Side-chain swaps in a minibinder against RsmD

The target is the 16S rRNA (guanine(966)-N(2))-methyltransferase RsmD from Mycoplasmatota.

Target sequence: MLRITSGKYRNIRIEQPDKAITRASSEKLREAVFSSIAFDLENTVFLDLFSGSGAFGFEAISRGCKKAIMVEKNKQAYKIILLNKLKIKDSNISTFNADALSFLFKYKGEPLDFIFIDPPYNQFHLYDECMQQLFLLKLIHKNSVIITESDQLIESINNYTNYKTKKYGISFLQYWNVNISK

Starting binder: MSEMQRELEDMFREFGEGEYEKLSDAQRAQVKERFAARVDALGNKAVSLEQAARIIQEVIAEVA

Predicted structure:
Amino acid sequence: MLRITSGKYRNIRIEQPDKAITRASSEKLREAVFSSIAFDLENTVFLDLFSGSGAFGFEAISRGCKKAIMVEKNKQAYKIILLNKLKIKDSNISTFNADALSFLFKYKGEPLDFIFIDPPYNQFHLYDECMQQLFLLKLIHKNSVIITESDQLIESINNYTNYKTKKYGISFLQYWNVNISK
Amino acid sequence: MSEMQRELEDMFREFGEGEYEKLSDAQRAQVKERFAARVDALGNKAVSLEQAARIIQEVIAEVA
């Protein structure tokens, strides 16, 4: 059982998908991410690209981002996102039952300010593929922060600088800026 | 009809096990409203898929 830890929707409890379908979100990991970016969220667009229960996207909107976008490929996990969305009732939440790469290819919205990337651990190729799509399709800007959660340290990704890394149990949180020349 | 109610439509059809489709448009609107009220009544508590399925079946029976 997960809870929203701060902001407008603090202490609302959100359901998690079956563990066989998606990995459970750590409350400590969410606190770490949002403690790192808390003062930068106002007027930003937050993308939760492998959303699972939506915990990161819901936390972002609770803590004051302008818009939270949640993408989840699995239909059962997506139904849980809809039930959690019904409880929170915030019009600035957008949810998509879609493949992450397909979603990025079709995205025509505002530039993305924060992007959380937490794919299944057995699909390590998705970190690089998603981040290259963000770069090549120009969905981000020089001040965007990409946050990856993984069970293996990602040593480098072309066109990005990893400027902060934290370890929480088996999880690595890495914070990236895109290398854009103005 | 709210965008949220439209997104929940497939869930009502799936968990309603054929009974939702038999309802009139007015009855379906009542089901959506009652489901939302049941979820609101849970306050801060989470709602599981199993619990949602039970609530959907119950509110369909109330309206039918």
């Amino acid at each position: 059982m997960l809870r929203i830890t701060s902001g407008k929707y603090r202490n609302i409890r959100i359901e998690q998908p079956d563990k066989a379908i998606t990995r459970a979100s750590s409350e400590k990991l969410r606190e770490a991410v949002f403690s790192s970016i808390a003062f930068d969220l106002e007027n930003t667009v937050f993308l939760d690209l492998f959303s699972g229960s939506g915990a990161f996207g819901f936390e972002a909107i609770s803590r004051g981002c302008k818009k939270a976008i949640m993408v989840e490929k699995n239909k059962q996990a997506y139904k849980i996102i809809l039930l959690n969305k019904l409880k929170i009732k915030d019009s600035n939440i957008s949810t998509f039952n879609a493949d992450a790469l397909s979603f990025l290819f079709k995205y025509k919205g505002e530039p993305l300010d924060f992007i959380f990337i937490d794919p299944p651990y057995n699909q390590f190729h998705l970190y690089d593929e998603c981040m290259q799509q963000l770069f090549l399709l120009k969905l981000i800007h020089k001040n965007s922060v990409i946050i990856t959660e993984s069970d293996q340290l990602i040593e480098s990704i072309n066109n990005y600088t990893n400027y902060k890394t934290k370890k929480y149990g088996i999880s690595f949180l890495q914070y990236w800026n895109v290398n854009i020349s103005k | 009809m709210s965008e949220m109610q439209r997104e929940l439509e497939d869930m009502f059809r799936e968990f309603g096990e054929g009974e939702y489709e038999k309802l009139s448009d007015a009855q379906r609107a009542q089901v959506k409203e009652r489901f939302a009220a049941r979820v609101d009544a849970l306050g801060n508590k989470a709602v599981s898929l199993e619990q949602a399925a039970r609530i959907i079946q119950e509110v369909i029976a109330e309206v039918a």

Every structure and every effect on binding described here is a computed prediction, not a measurement.

The first mutant carries the binder swap Val39→Asp, and predicted binding is much weaker. Val39, in the second helix, rests against the target's Leu86 and Lys87, whereas the mutant has no reliable placement. Burying a charge against nonpolar atoms is the likely cost. The starting design remains the current lead.

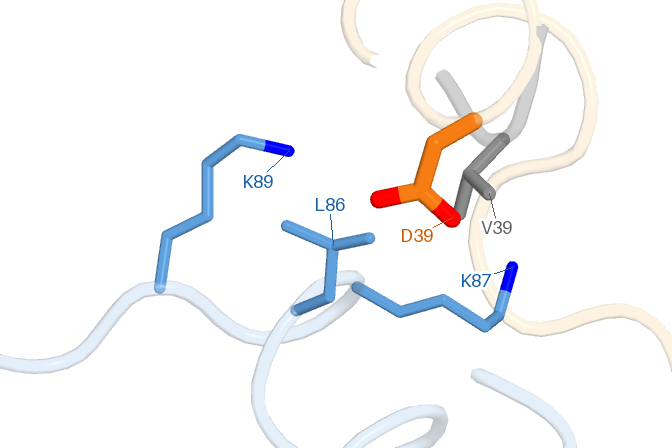
Val39→Asp overlaid on the earlier pose, with the old side chain gray, the new one orange, and target Leu86, Lys87 and Lys89 blue. The close-ups each come from a single predicted structure, whose polar contacts are dashed; the discussion ignores those that don't recur across predictions.

With Glu7→Gln and Leu42→Asn together, the modelled interface deteriorates. Position 7, in the first helix, moves from target Leu82 to Tyr78, while loop position 42, previously without a steady partner, grazes target Lys87. Binder Met4 gains target Leu82, and binder Asn44 loses target Asn11. Neither swap can be blamed alone.

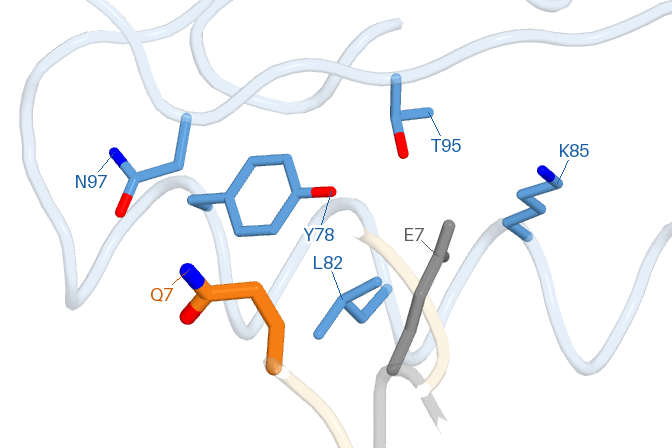
Glu7→Gln with target Tyr78, Leu82 and Lys85.

Glu14→Arg weakens predicted binding sharply. The glutamate, in the first helix, forms a salt bridge with target Lys79, and the mutant's pose is uncertain. Arginine probably turns that attraction into repulsion.

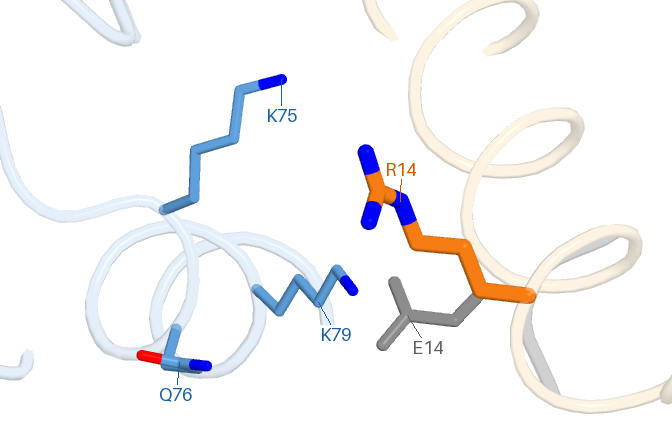
Glu14→Arg with target Lys75, Gln76 and Lys79.

Swapping Gly43→Tyr gives weaker predicted binding. This loop glycine hydrogen-bonds through its backbone to target Lys87; with tyrosine, no dependable pose emerges. The loop may need glycine's small size or its unusual backbone angles.

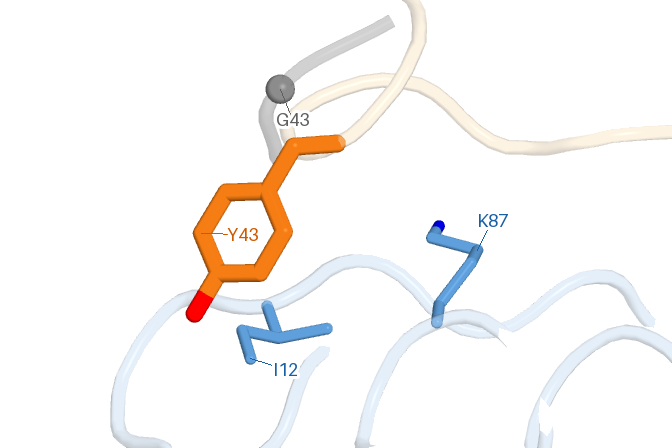
Gly43→Tyr with target Ile12 and Lys87.

The next mutant pairs Glu7→Trp with Asn44→Val, and the modelled interface deteriorates badly. In the current lead, Glu7 lies against target Leu82, while Asn44 in the loop touches target Asn11 and Ile12 and pairs its backbone with that of Arg13. The mutant cannot be placed with confidence. The bulky ring, the branched valine in the loop, or both could be responsible.

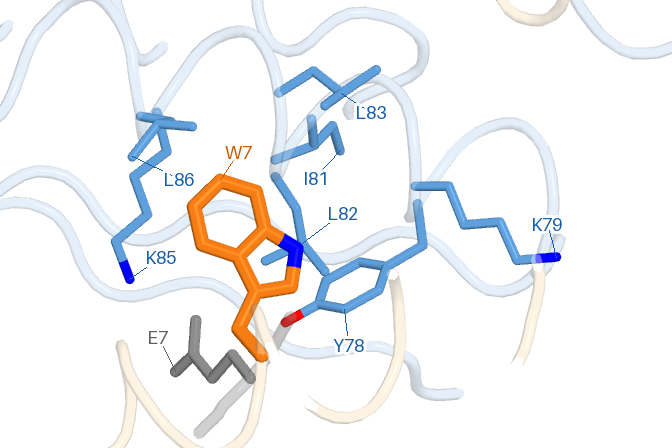
Glu7→Trp overlaid on the earlier pose, with target Tyr78, Leu82 and Lys85.

Lys45→Ala with Ala46→Leu leaves predicted binding far weaker. In the binder's loop, the Lys45 backbone bonds to target Lys87, and Ala46 nestles among target Met1, Arg13, Ile14 and Glu15. Leucine may be too large for that space, but the mutant has no trustworthy pose and the swaps are not separated.

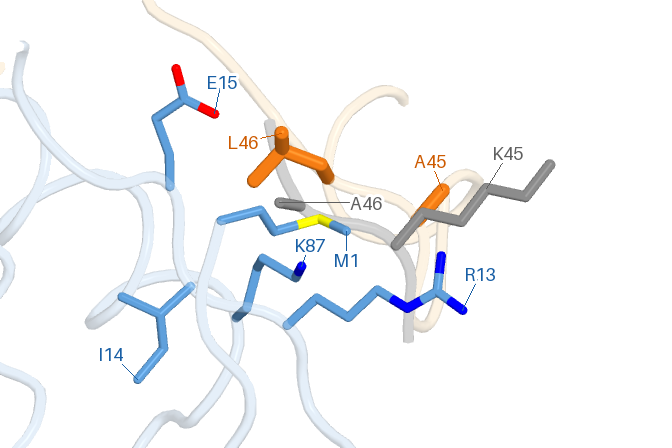
Lys45→Ala and Ala46→Leu with target Met1, Arg13, Ile14, Glu15 and Lys87.

For Glu14→Tyr, predicted binding is weaker. Tyrosine cannot replace the salt bridge to target Lys79, and the binder's placement becomes uncertain. A neutral residue costs less here than arginine does, which fits a preference for negative charge.

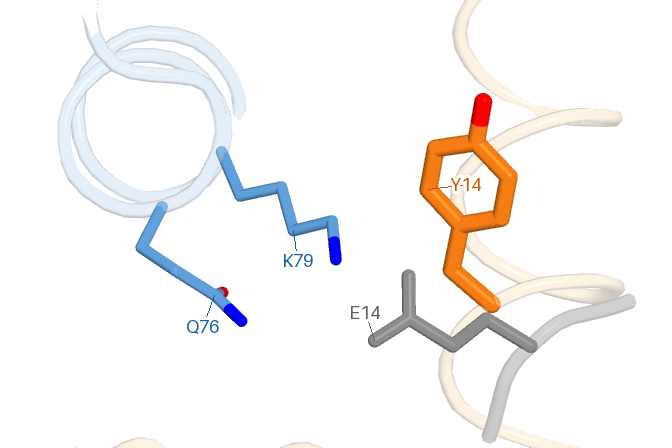
Glu14→Tyr overlaid on the earlier pose, with target Gln76 and Lys79.

Ala46→Ser leaves predicted binding essentially unchanged. Serine keeps the contacts with target Arg13, Ile14 and Glu15, loses Met1 and adds a hydrogen bond to Glu15. The gain and loss seem to cancel, and the swap is not kept.

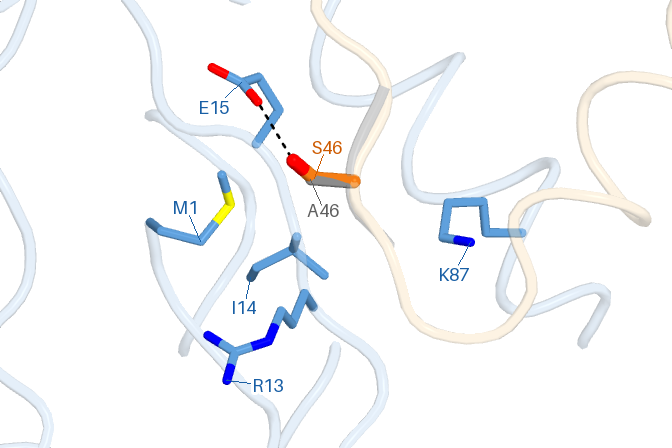
Ala46→Ser with target Met1, Arg13, Ile14 and Glu15.

After Leu49→Phe, the modelled interface deteriorates. Leucine, in the third helix, sits against target Gln76, Lys79 and Ile80; phenylalanine trades Gln76 for Leu83. Meanwhile binder Met11 loses target Lys79 and binder Ala52 loses target Leu83, suggesting that the ring displaces neighbouring packing.

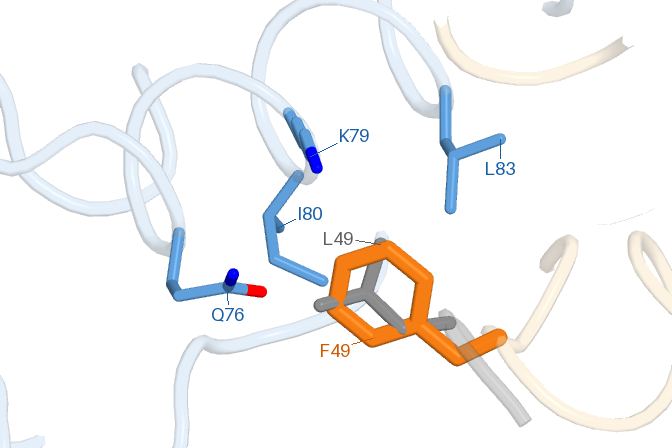
Leu49→Phe with target Gln76, Lys79, Ile80 and Leu83.

Combining Ala36→Lys with Lys45→Asp makes predicted binding stronger. Position 36, in the second helix, only brushes target Leu86 before and after. Asp45 keeps the backbone bond to target Lys87 and adds a salt bridge with target Arg13, while binder Met4 gains target Leu82. The new charge pair is a plausible explanation, though neither swap is tested alone. Both carry forward in the current lead.

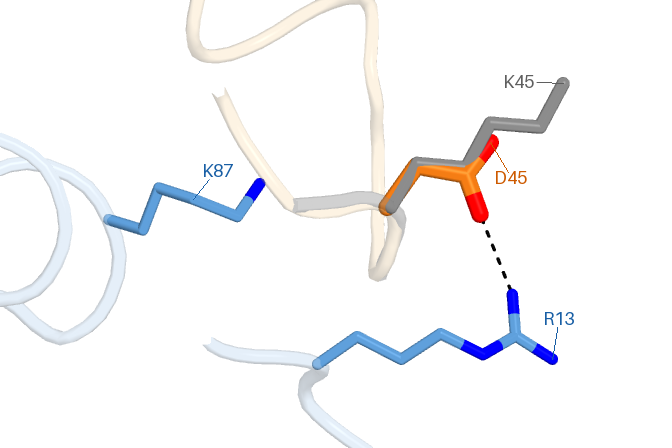
Lys45→Asp with target Arg13 and Lys87.

A mutant with Asn44→Val and Ser48→Arg shows much weaker predicted binding. Asn44 touches target Ile12 and pairs with the Arg13 backbone, and Ser48, later in the loop, contacts target Glu15. Although arginine could in principle pair with that glutamate, no reliable pose results. Both mutants containing Val44 fare badly, which casts suspicion on valine without isolating it.

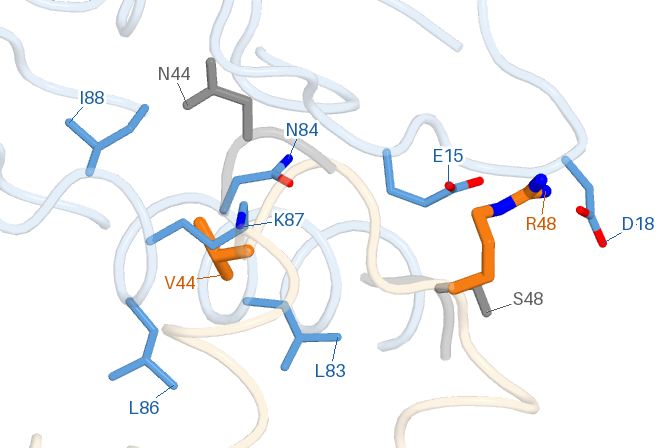
Asn44→Val and Ser48→Arg overlaid on the earlier pose, with target Glu15, Asp18 and Lys87.

Leu42→Asn, now on its own, improves the modelled interface. The residue only grazes target Lys87 either way, so the benefit probably comes from a resettling of the loop. Binder Val39 gains a backbone hydrogen bond to target Lys87, and binder Asp45 gives up its own while settling against target Met1 and Arg13. Binder Asn44 and Ala46 lose target Ile12 and Met1, respectively. This mutant becomes the current lead. The earlier setback with Asn42 may have come from Glu7→Gln, although the surrounding sequence also differs.

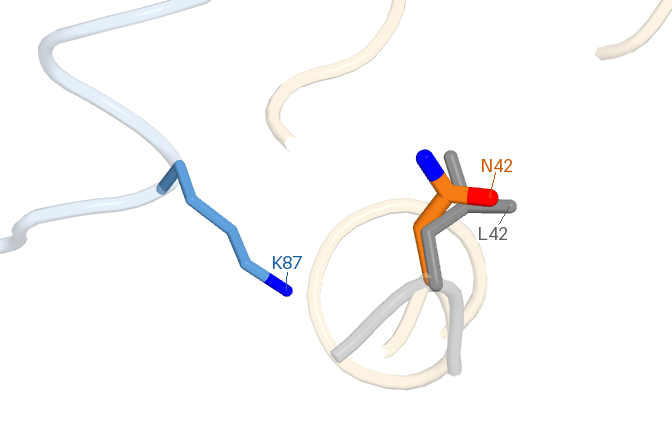
Leu42→Asn with target Lys87.

With Val39→Ala and Ala46→Pro, predicted binding is weaker. Ala39 retains target Leu86 but loses both packing and hydrogen bonding with Lys87. In the current lead, Ala46 pairs with the backbone of target Arg13 and touches Asn84 and Lys87. Proline, which has no amide hydrogen to donate, instead lies against target Met1, Arg13, Ile14 and Glu15. Either loss could matter, and a new salt bridge from binder Glu7 to target Lys85 apparently does not compensate.

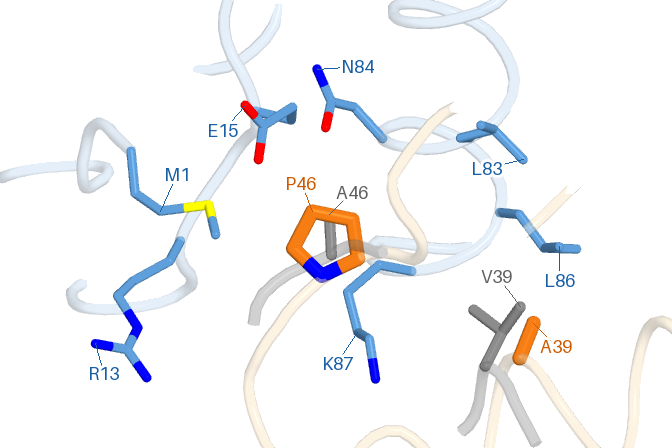
Val39→Ala and Ala46→Pro with target Met1, Arg13, Glu15, Leu86 and Lys87.

Asp40→Gln causes the modelled interface to deteriorate. Aspartate, in the second helix, forms a salt bridge with target Lys89. Glutamine still touches that lysine and hydrogen-bonds to the backbone of target Leu86, but binder Asp45 loses its packing against target Met1 and Arg13. A neutral hydrogen bond seems a poor substitute for the charge pair.

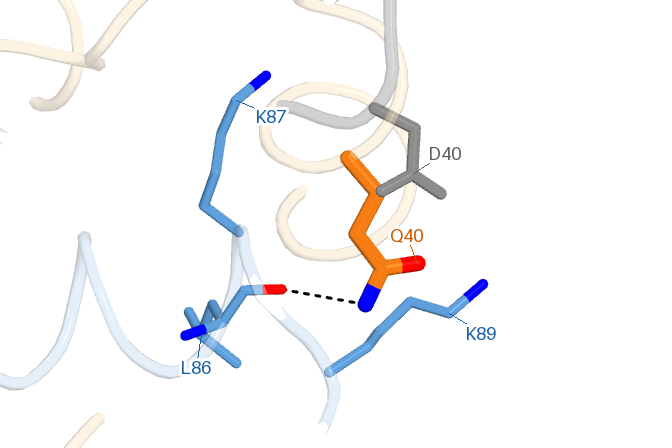
Asp40→Gln with target Leu86, Lys87 and Lys89.

When Val39→Glu is joined by Asn44→Gln, predicted binding is far weaker. Val39 normally engages target Leu86 and Lys87, and Asn44 the backbone of target Arg13, but this mutant has no dependable placement. The result echoes Val39→Asp and fits an intolerance of acid at 39, though Gln44 may contribute.

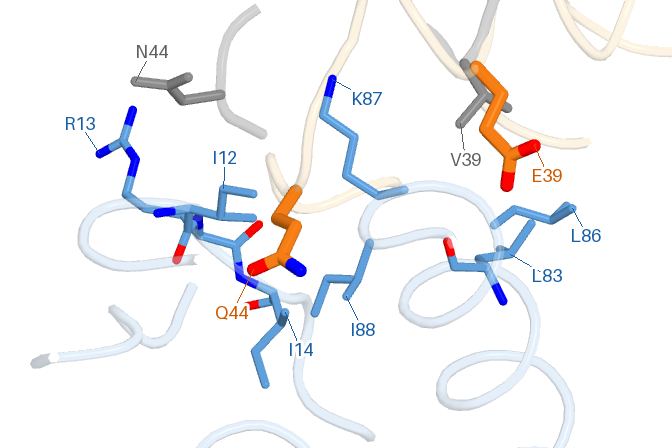
Val39→Glu and Asn44→Gln overlaid on the earlier pose, with target Ile12, Arg13, Leu86 and Lys87.

The Asp40→Ala mutant has weaker predicted binding. Alanine makes a backbone hydrogen bond to target Lys87 but gives up the salt bridge with Lys89. Two quite different neutral replacements now point to the value of the negative charge.

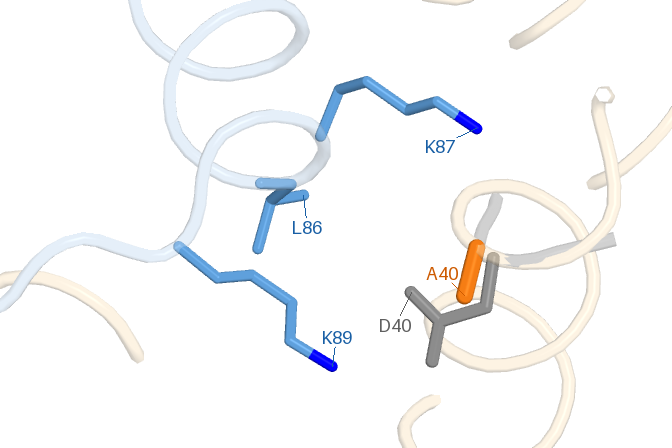
Asp40→Ala with target Leu86, Lys87 and Lys89.

With Lys32→Phe, the modelled interface improves greatly. Neither residue at this second-helix position makes steady contact with the target, so direct contacts do not explain the result. Elsewhere, binder Glu7 leaves target Tyr78 for a salt bridge with Lys85, binder Lys36 settles against target Leu86 and Lys89, and binder Leu8 loses target Leu86. Phenylalanine may alter how the binder's helices pack together. The swap joins the current lead.

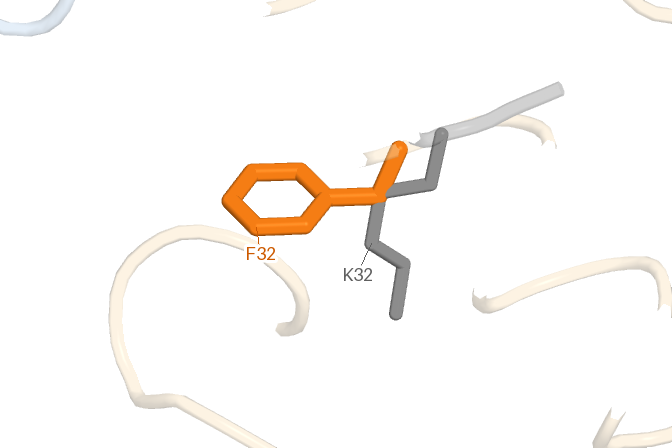
Lys32→Phe, with no target residue near enough to be drawn.

Gly43→Val makes predicted binding much weaker. Glycine's backbone bond to target Lys87 disappears, and valine finds no lasting partner. Binder Asn44 also loses its backbone pairing with target Arg13, and binder Asp45 and Lys36 lose target Met1 and Lys89, respectively. Taken with the tyrosine result, this suggests that a bulky side chain at 43 distorts the loop. The swap is dropped.

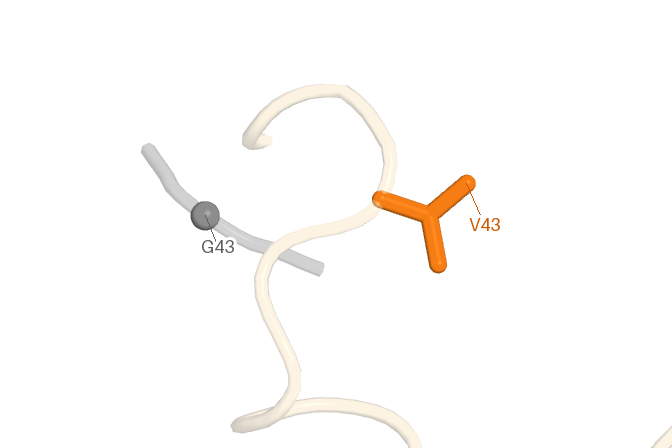
Gly43→Val, with the earlier binder overlaid on the new pose and no target residue near enough to be drawn.

The best design overall carries Lys32→Phe, Ala36→Lys, Leu42→Asn and Lys45→Asp. Its predicted binding is much stronger than that of the starting binder, and its interface is modelled with confidence.

Final binder: MSEMQRELEDMFREFGEGEYEKLSDAQRAQVFERFKARVDANGNDAVSLEQAARIIQEVIAEVA

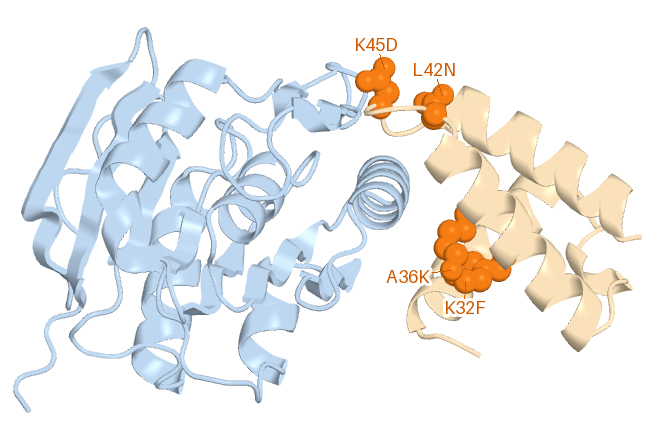
The whole final complex, with the target pale blue, the binder pale orange and the side chains that differ from the start as orange spheres.

The predictions favor a binder that covers the target's helix from Lys79 to Lys87 with nonpolar side chains. Binder Met4, Met11, Phe35, Val39, Val47, Leu49 and Ala52 supply that surface, and only 39 and 49 were varied. Valine is preferred at 39, where acids are best avoided, and leucine suits 49 better than the larger phenylalanine.

Around that patch, the predictions favor acidic binder residues facing the target's positive charges: Glu14 with Lys79, Asp40 with Lys89, Asp45 with Arg13 and Glu7 with Lys85. Single swaps support the first two pairs and argue against removing those charges. Evidence for the other two is less direct.

In the binder's loop, the favored sequence preserves backbone hydrogen bonds to target Arg13 and Lys87, with glycine at 43, asparagine at 44 and a small residue at 46, where serine does about as well as alanine. Bulk at 43 is to be avoided. Valine or glutamine at 44 and leucine or proline at 46 are suspect, though seen only in paired swaps. Finally, the predictions favor asparagine at 42 and especially phenylalanine at 32, which make little or no contact with the target and probably help by positioning the residues that do.